The binder covered a mixed surface on citrate lyase holo-[acyl-carrier protein] synthase from Ilyobacter: a helix with exposed hydrophobic side chains, a neighboring loop, a pair of aspartates on a strand, and several arginines. The binder itself was a helical minibinder of 80 residues. All structures and changes in binding described here were computed from modelled interfaces, and none was measured.

Target sequence: MKIKNINPIDILNARENRVRLQESLSKKYRFPFIALRTNYPGLDKNNFVANDIASIMNNECHRIFENKIIHNETLNSFEGLVYLMFIKEDPVNIKKSMIDLEKNHPLGRLVDIDVYKDDSQGISRSQLNLPKRKCFICENDAHICVRSRAHSLDELIKYIHISYENFKKNEVKK

Starting binder: MREAEDRLLAALRRGAGAEELREILEMAREANRRARKGDMPSAAGFAEVMERYRTAPLTPEERALLEEIIEQMIDFVMAN

Modelled complex:
Amino acid sequence: MKIKNINPIDILNARENRVRLQESLSKKYRFPFIALRTNYPGLDKNNFVANDIASIMNNECHRIFENKIIHNETLNSFEGLVYLMFIKEDPVNIKKSMIDLEKNHPLGRLVDIDVYKDDSQGISRSQLNLPKRKCFICENDAHICVRSRAHSLDELIKYIHISYENFKKNEVKK
Amino acid sequence: MREAEDRLLAALRRGAGAEELREILEMAREANRRARKGDMPSAAGFAEVMERYRTAPLTPEERALLEEIIEQMIDFVMAN
């Protein structure tokens, strides 16, 4: 990897701007919220495939929560599309619903859905005594795959694109 | 990774040597192994690390260690 050919500062600034917005909105609405984005590796995170995956999963969240969503935001930045949804629902129930969605939807393993309480504090799987997040290529815990460097950046991106294309093909057959 | 970044900046500001940089490298490697999403480097901190990498008088060993730490920070951003 060439240090001079990579500029992670754009992604870091975008994330920091998003965190500030999340805190501001949380103080305003005082409800739990979710932040939904595609777990797309590398620096080129704002691309059609990653963004369409996030959009598809955002639609699923709107179907699940319907009129309980009291405010939403769509952010378009160097992080790609990020969807924020403030939800009039118990944050533990939100987290359990999102864990189920991530597990059961064909694209669910490809997204990160972070759940926050009404004070902007996140809820982790460990706080609910639930298993750690799995690697989306294999069934190992995600940290094991990272430590072993089991999957290259290109392999991860290829897996995401194949999964997306397979989903789109099956969507048409319905 | 934020803790590793903070310690790195403090070390670079003092001119600390290779031993401390090796400790920081292991902290950065551990942060990557944990892969916690909320543990991102700061934009300002990363920018200062890059500026000091470009300008600071570093021994060859210190430079190599700092380069490895920077690669860990970039890998963390790329993975999230």

At the outset, the binder's Met40, Pro41, Ala43, Phe46 and Val77 gathered around the target's Leu12, while its Met78 lay against the loop at target Gly42 and Leu43. Binder Lys37 formed salt bridges with target Asp112 and Asp114, and binder Asp75 paired with target Arg149. Each step introduced mutations, always in the binder, into the best design so far, called the parent, and was judged against it.

The first step combined Pro41→Leu and Ala79→Phe. Binding-wise, the variant was predicted to be improved. Ala79 had only grazed the target's Asn39, whereas the phenylalanine ring packed against target Pro41, Leu153 and Leu156, plausibly burying hydrophobic surface that a methyl group could not reach. The binder's Leu41 touched target Leu12 as the proline had, and its Met40 lost contact with target Leu12 and Arg15. The ring offered the clearest explanation, although the mutations were tested together. Both were carried forward in the new parent.

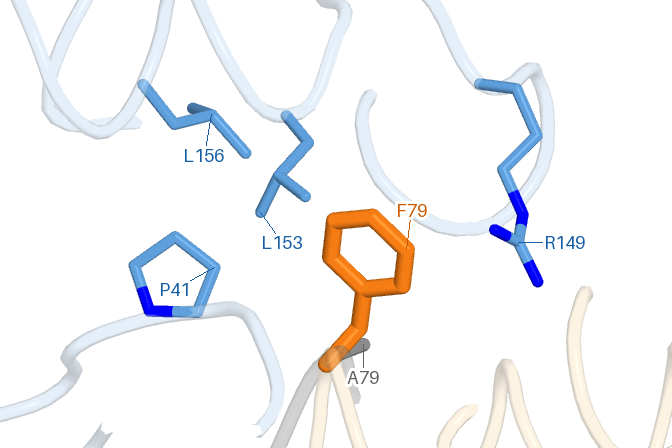
Ala79→Phe near target Pro41, Leu153 and Leu156, with the old side chain gray, the new one orange and the target's residues blue. Here and below, any dashes link polar atoms that lie close in one sampled model; the description keeps to bonds found in a majority of the models.

Next came Arg34→Leu and Ala43→Val, and here predicted binding suffered. Arg34 had brushed the target's His143, and leucine found no lasting partner. Val43 kept alanine's contacts with target Leu12 and Asn13 and its backbone hydrogen bond to Glu16, and also packed against that glutamate. A branched side chain may have crowded this spot, but the contacts did not establish the cause. The parent was retained.

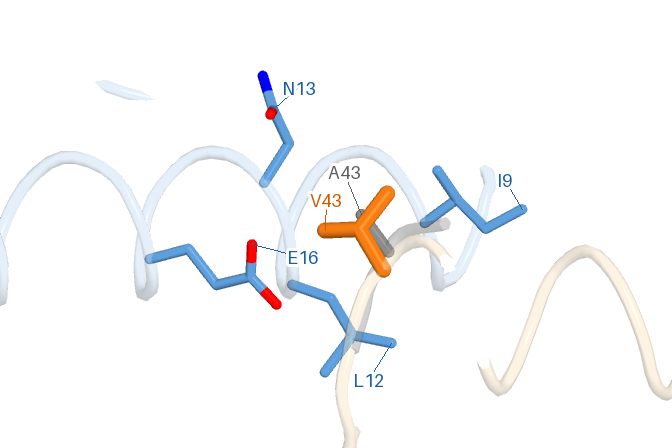
Ala43→Val beside target Leu12, Asn13 and Glu16.

With Val77→Tyr and Met78→Thr, the complex was expected to be far less stable. The variant could not be placed reliably on the target. In the parent, Val77 nestled among target Pro8, Ile11 and Leu12, while Met78 touched target Gly42, Leu43 and Leu153 and made backbone hydrogen bonds to Gly42 and Lys45. Tyrosine may have been too large for the first site, and threonine too short and polar for the second. Neither was kept.

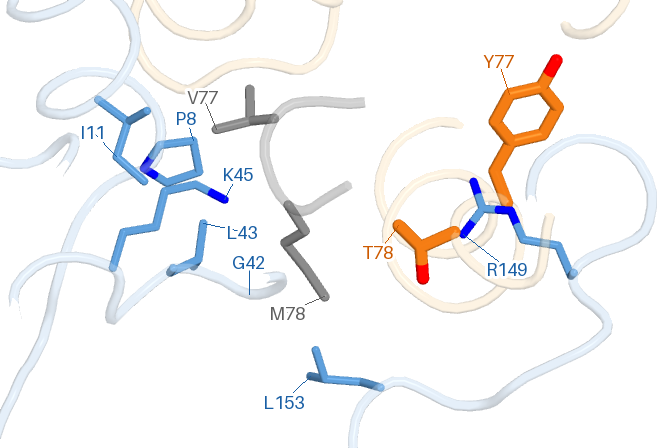
Val77→Tyr and Met78→Thr, laid onto the parent's pose, near target Pro8, Ile11, Gly42 and Leu43.

The mutant carrying Lys37→Gln and Ser42→Gln was computationally classed as strongly affinity-reducing. No trustworthy pose emerged. Neutral glutamine could not have replaced the salt bridge from Lys37 to target Asp114. Ser42 had only skimmed target Leu12 and Glu16, but a longer side chain might have disturbed the binder's loop there. Either mutation could have been responsible, and both were dropped.

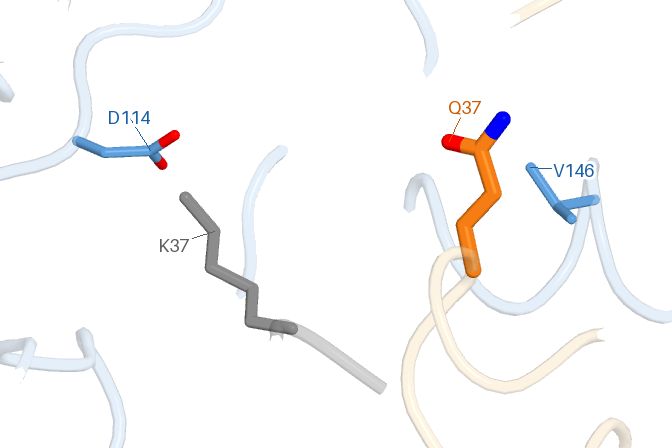
Lys37→Gln, laid onto the parent's pose, with target Asp114 and Val146.

Under Asn32→Thr, Leu41→Pro and Arg54→Asp, modelled binding was essentially unaffected. Position 32 gave up faint contacts with target Val146, Arg147 and Arg149, and position 54 had no steady partner in either form. The restored proline still packed against target Leu12, and binder Met40 regained Leu12 and Arg15. Since undoing Leu41 had no net cost in this combination, Phe79 seemed the likelier source of the first step's gain. The parent stayed.

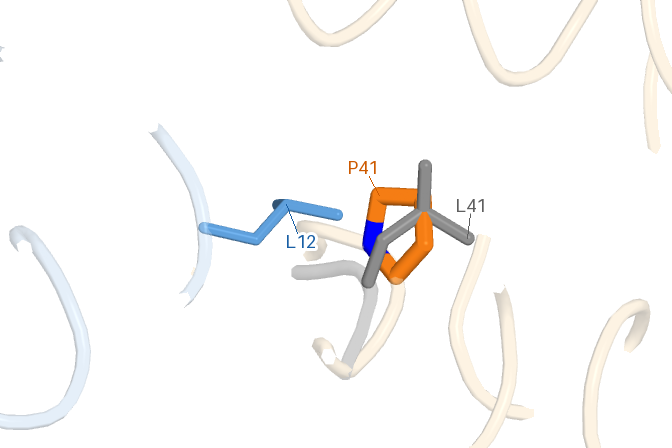
Leu41→Pro next to target Leu12.

Binding-wise, the variant with Arg33→Trp and Ser42→Leu was predicted to be severely impaired. Arg33 had rested against the target's Arg147, and the variant had no dependable pose to show what tryptophan did there. A rigid indole might not have fitted where a flexible chain had. This was also another enlargement of Ser42, now with a hydrophobic residue, which raised the possibility that size mattered there. The variant was discarded.

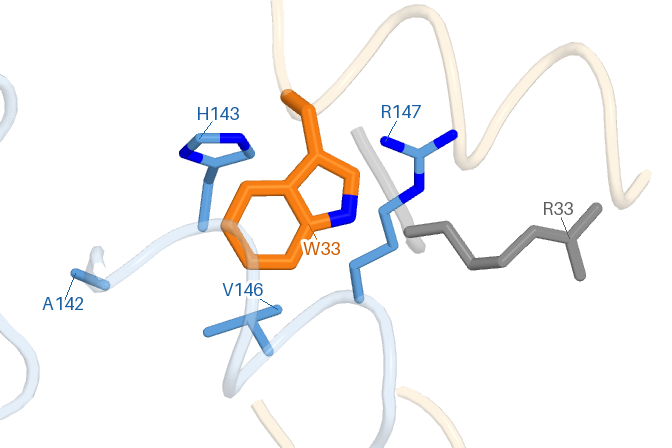
Arg33→Trp, laid onto the parent's pose, near target His143, Val146 and Arg147.

When Ser42→Val, Phe46→Leu and Asp75→Ser were combined, computed binding suffered badly. The model found no convincing arrangement of the two proteins. Phe46 had covered target Pro8, Ile9 and Leu12, a patch that leucine might still have suited chemically. Serine at 75 removed the charge that paired with target Arg149, and valine put a branched group into the loop at 42. The loss could not be assigned to one mutation, and the parent stood.

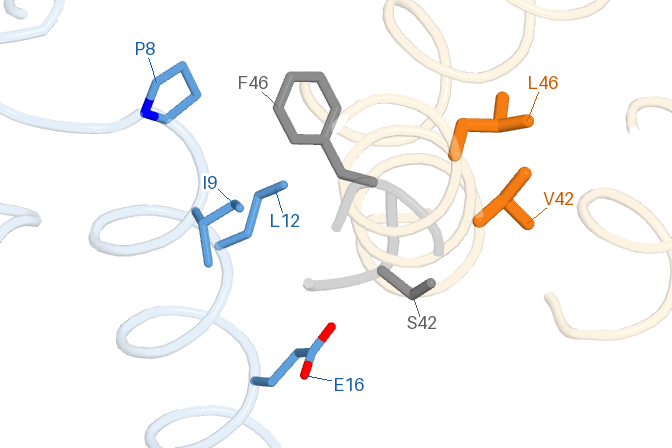
Phe46→Leu and Ser42→Val, laid onto the parent's pose, with target Pro8, Ile9, Leu12 and Glu16.

Given Ser42→Gln and Asp75→Glu, the complex was expected to be much less stable. Its pose was again too uncertain to read. Glutamate preserved the negative charge that Asp75 had offered target Arg149, making it the milder change. Suspicion therefore fell on the loss of Ser42, shared with other poorly placed variants, even though that serine hardly touched the target. The pair was set aside.

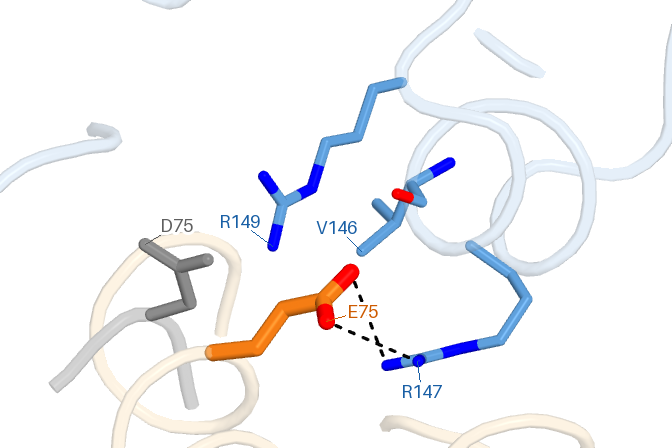
Asp75→Glu near target Val146, Arg147 and Arg149.

The mutant bearing Gly38→Asp, Arg54→Asp and Asp75→Glu was classed by prediction as affinity-enhancing. Glu75 maintained the salt bridge with target Arg149, which further implicated Gln42 in the preceding step. Asp38 lightly touched target Arg15, where glycine had made no steady contact, and Asp54 stayed clear of the target. Binder Met40 recovered its packing with target Leu12 and Arg15, while binder Lys37 came near the like-charged target Arg37. Added negative charge may have suited this arginine-rich surface, but no mutation earned the credit alone. All three passed into the new parent.

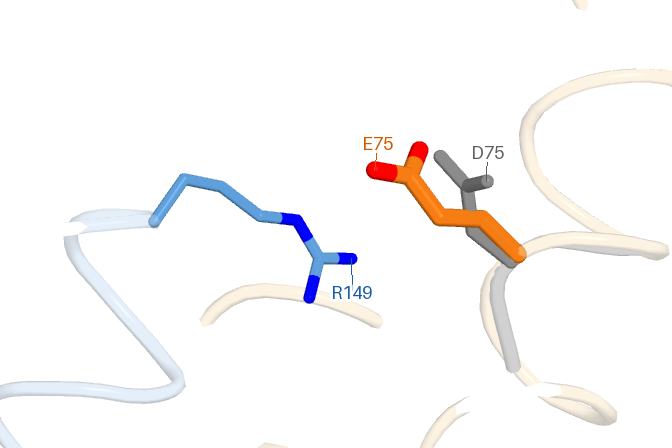
Asp75→Glu facing target Arg149.

Under Lys37→Phe and Phe46→Met, predicted binding was worse. Lys37 had formed salt bridges with target Asp112 and Asp114 and a backbone hydrogen bond to Arg15. Phenylalanine lost these and lay against target Gly122 and Ser124, probably a poor exchange for charge pairing. Met46 kept the ring's partners, target Pro8, Ile9 and Leu12, though binder Met40 and Ile74 lost their packing. The parent was kept.

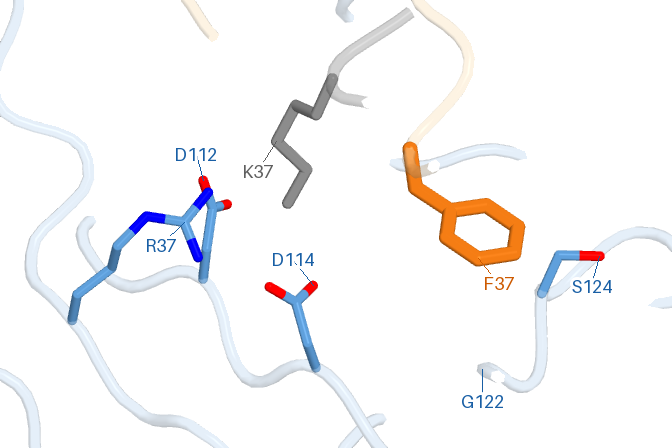
Lys37→Phe with target Asp112, Asp114, Gly122 and Ser124.

Binding-wise, the Lys37→Ser and Met78→Ile variant was modelled as greatly impaired. Short, uncharged Ser37 held no steady contact, leaving the target's aspartates without their lysine. Ile78 preserved the backbone hydrogen bonds and the packing on target Gly42 and Leu43, but no longer reached Leu153. Binder Met40 and Ile74 also lost their packing, and new contacts from binder Ala35 to target His143 and binder Asn80 to target Arg15 evidently did not compensate. Both mutations were left behind.

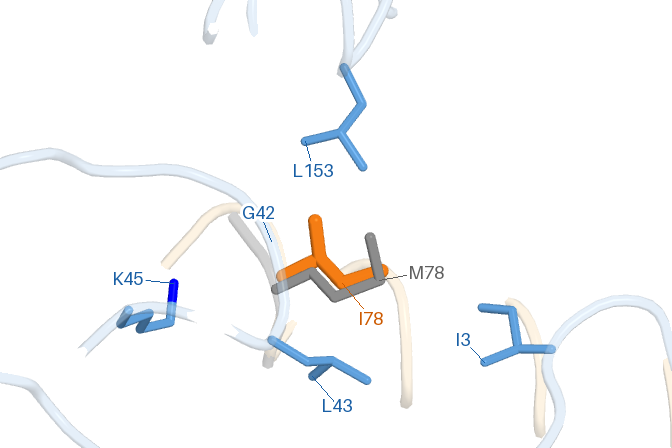
Met78→Ile among target Gly42, Leu43, Lys45 and Leu153.

For Phe46→Val and Asn80→Ser, computed binding was about the same. Valine retained target Ile9 and Leu12 but let go of Pro8, and Ser80 only grazed target Arg37, to which Asn80 had made a backbone hydrogen bond. Binder Lys37 lost its bridge to target Asp112, and binder Met40 its contact with target Leu12. The contacts did not explain why these losses cost so little, but position 46 apparently did not require a ring. The parent remained in place.

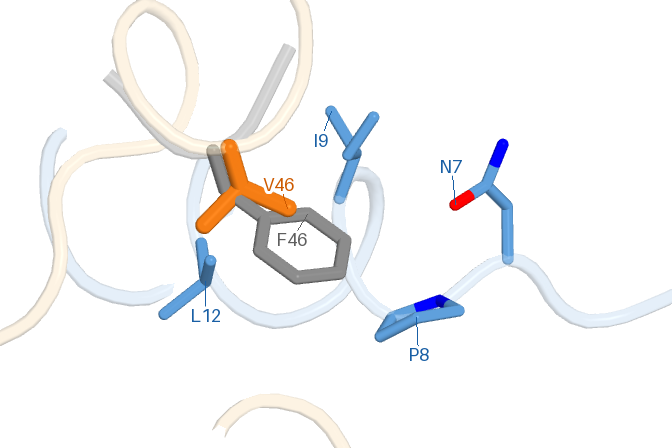
Phe46→Val over target Pro8, Ile9 and Leu12.

Once the binder acquired Glu75→Asp and Met78→Ile, the complex was expected to be less stable. Aspartate still formed the salt bridge with target Arg149. Isoleucine again fell short of target Leu153, and binder Met40 came away from target Leu12 and Arg15. Methionine's long, unbranched chain seemed the better fit, although shortening the acid may also have contributed. Neither mutation was adopted.

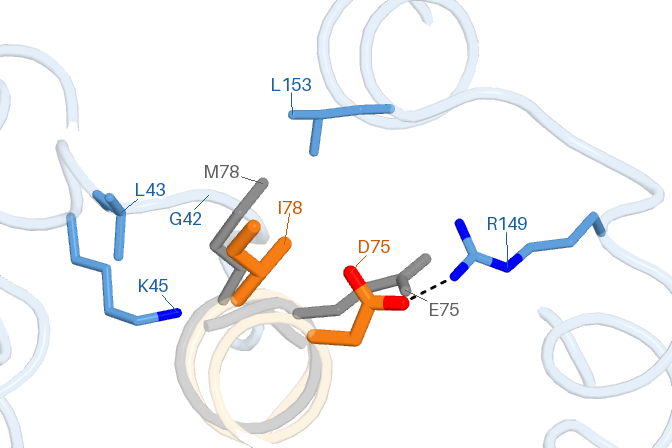
Met78→Ile and Glu75→Asp with target Gly42, Leu43, Arg149 and Leu153.

The mutant pairing Arg33→Asp with Met78→Ile fell, by prediction, into the affinity-reducing class. Asp33 packed against target Arg147 as the arginine had, but formed no salt bridge despite its opposite charge. Ile78 once more missed target Leu153, while binder Lys37 lost target Asp112 and binder Met40 lost target Leu12. The recurring decline pointed toward isoleucine, though it was never tested alone. The parent was unchanged.

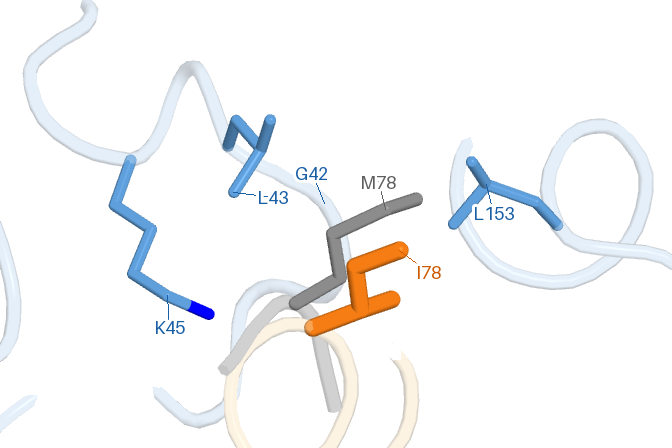
Met78→Ile beside target Gly42, Leu43 and Leu153.

Under Lys37→Arg, Ala43→Tyr and Phe46→Asp, modelled binding was far worse. No credible pose was obtained. Arginine conserved the charge facing the target's aspartates, but tyrosine added great bulk where alanine had sat against target Leu12 and Asn13. Aspartate at 46 would have placed a charge on the hydrophobic patch around target Ile9. These likely penalties left arginine's own effect unknown, and all three were rejected.

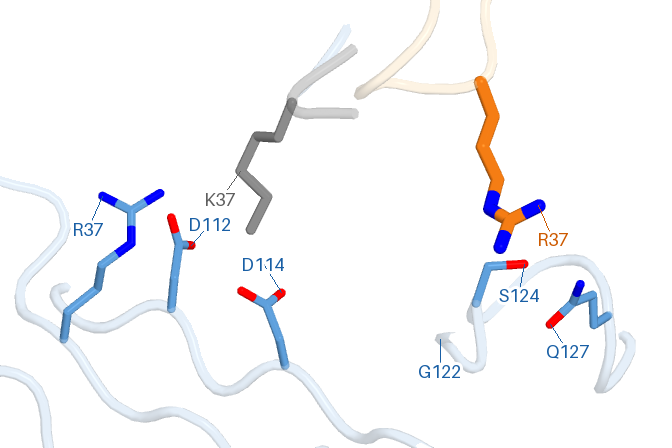
Lys37→Arg, laid onto the parent's pose, near target Arg37, Asp112 and Asp114.

Binding-wise, the Arg33→Gln and Ile74→Val variant was predicted to be largely unchanged. Gln33 packed against target Arg147 and Val74 against target Pro8, just as their predecessors had. These contacts apparently needed neither the positive charge at 33 nor the extra carbon at 74. With no gain, the parent was retained.

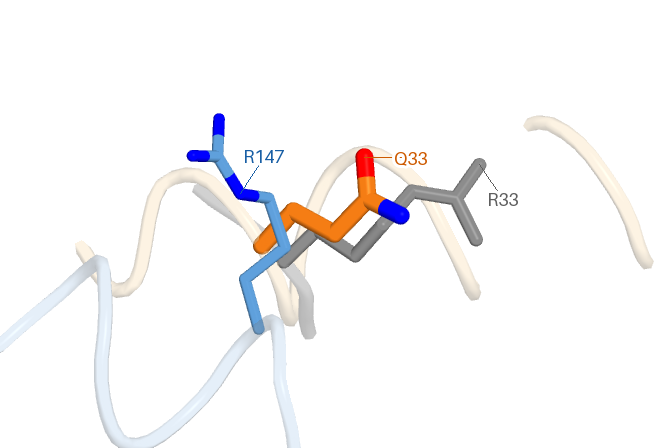
Arg33→Gln against target Arg147.

With Lys37→Tyr and Phe46→His, computed binding suffered heavily. Tyr37 gave up the salt bridges to target Asp112 and Asp114 and found no stable replacement. His46 touched target Ile9 and Leu12 but not Pro8. Valine had shown that same pattern in a variant with little predicted cost, so the missing lysine, perhaps together with histidine's polarity, was the more plausible cause. Neither was carried forward.

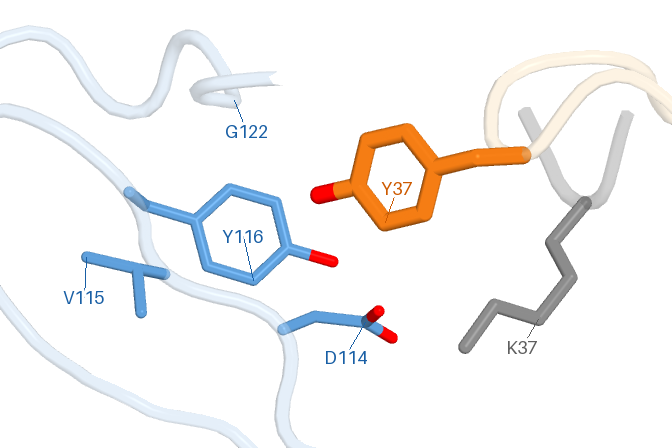
Lys37→Tyr, with the parent laid onto the new pose, near target Asp114, Tyr116 and Gly122.

The best design overall was the one formed at the ninth step, carrying Gly38→Asp, Pro41→Leu, Arg54→Asp, Asp75→Glu and Ala79→Phe. It was predicted to bind far better than the starting binder, and its interface was modelled with confidence.

Final binder: MREAEDRLLAALRRGAGAEELREILEMAREANRRARKDDMLSAAGFAEVMERYDTAPLTPEERALLEEIIEQMIEFVMFN

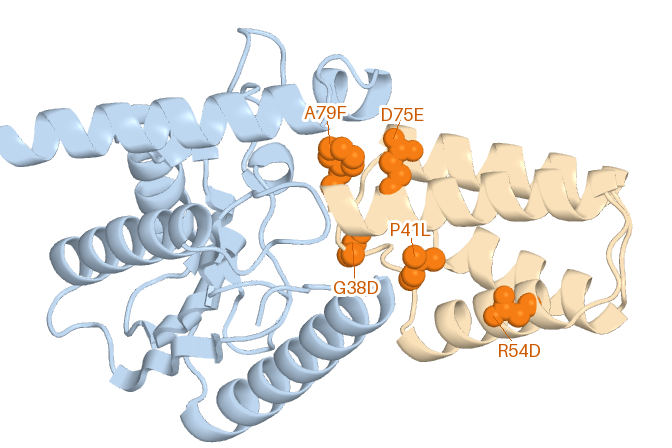
The whole final complex, with the target pale blue, the binder pale orange and the side chains that differ from the start as orange spheres.

Taken together, the predictions favored hydrophobic coverage of two parts of this target. On the helix bearing target Pro8, Ile9, Ile11 and Leu12, they favored a small residue at binder position 43, a compact nonpolar one at 77, and nonpolar side chains at 46 and 74, where valine was tolerated. Around target Pro41, Leu43, Leu153 and Leu156, they favored a long, flexible methionine at binder position 78 and a large hydrophobic ring at 79. For charge pairing, they favored binder Lys37 facing target Asp112 and Asp114, and an acid at 75 facing target Arg149. Further acids at 38 and 54 were part of the best combination, while binder positions 33 and 41 allowed some choice.

The predictions argued against removing the charge at binder position 37, shortening Met78, adding bulk at 43 or 77, and putting polar groups at 46. They also favored keeping the binder's Ser42, since every variant that replaced it lacked a reliable pose despite how little that serine touched. Because mutations always came in groups, each of these preferences remained an inference.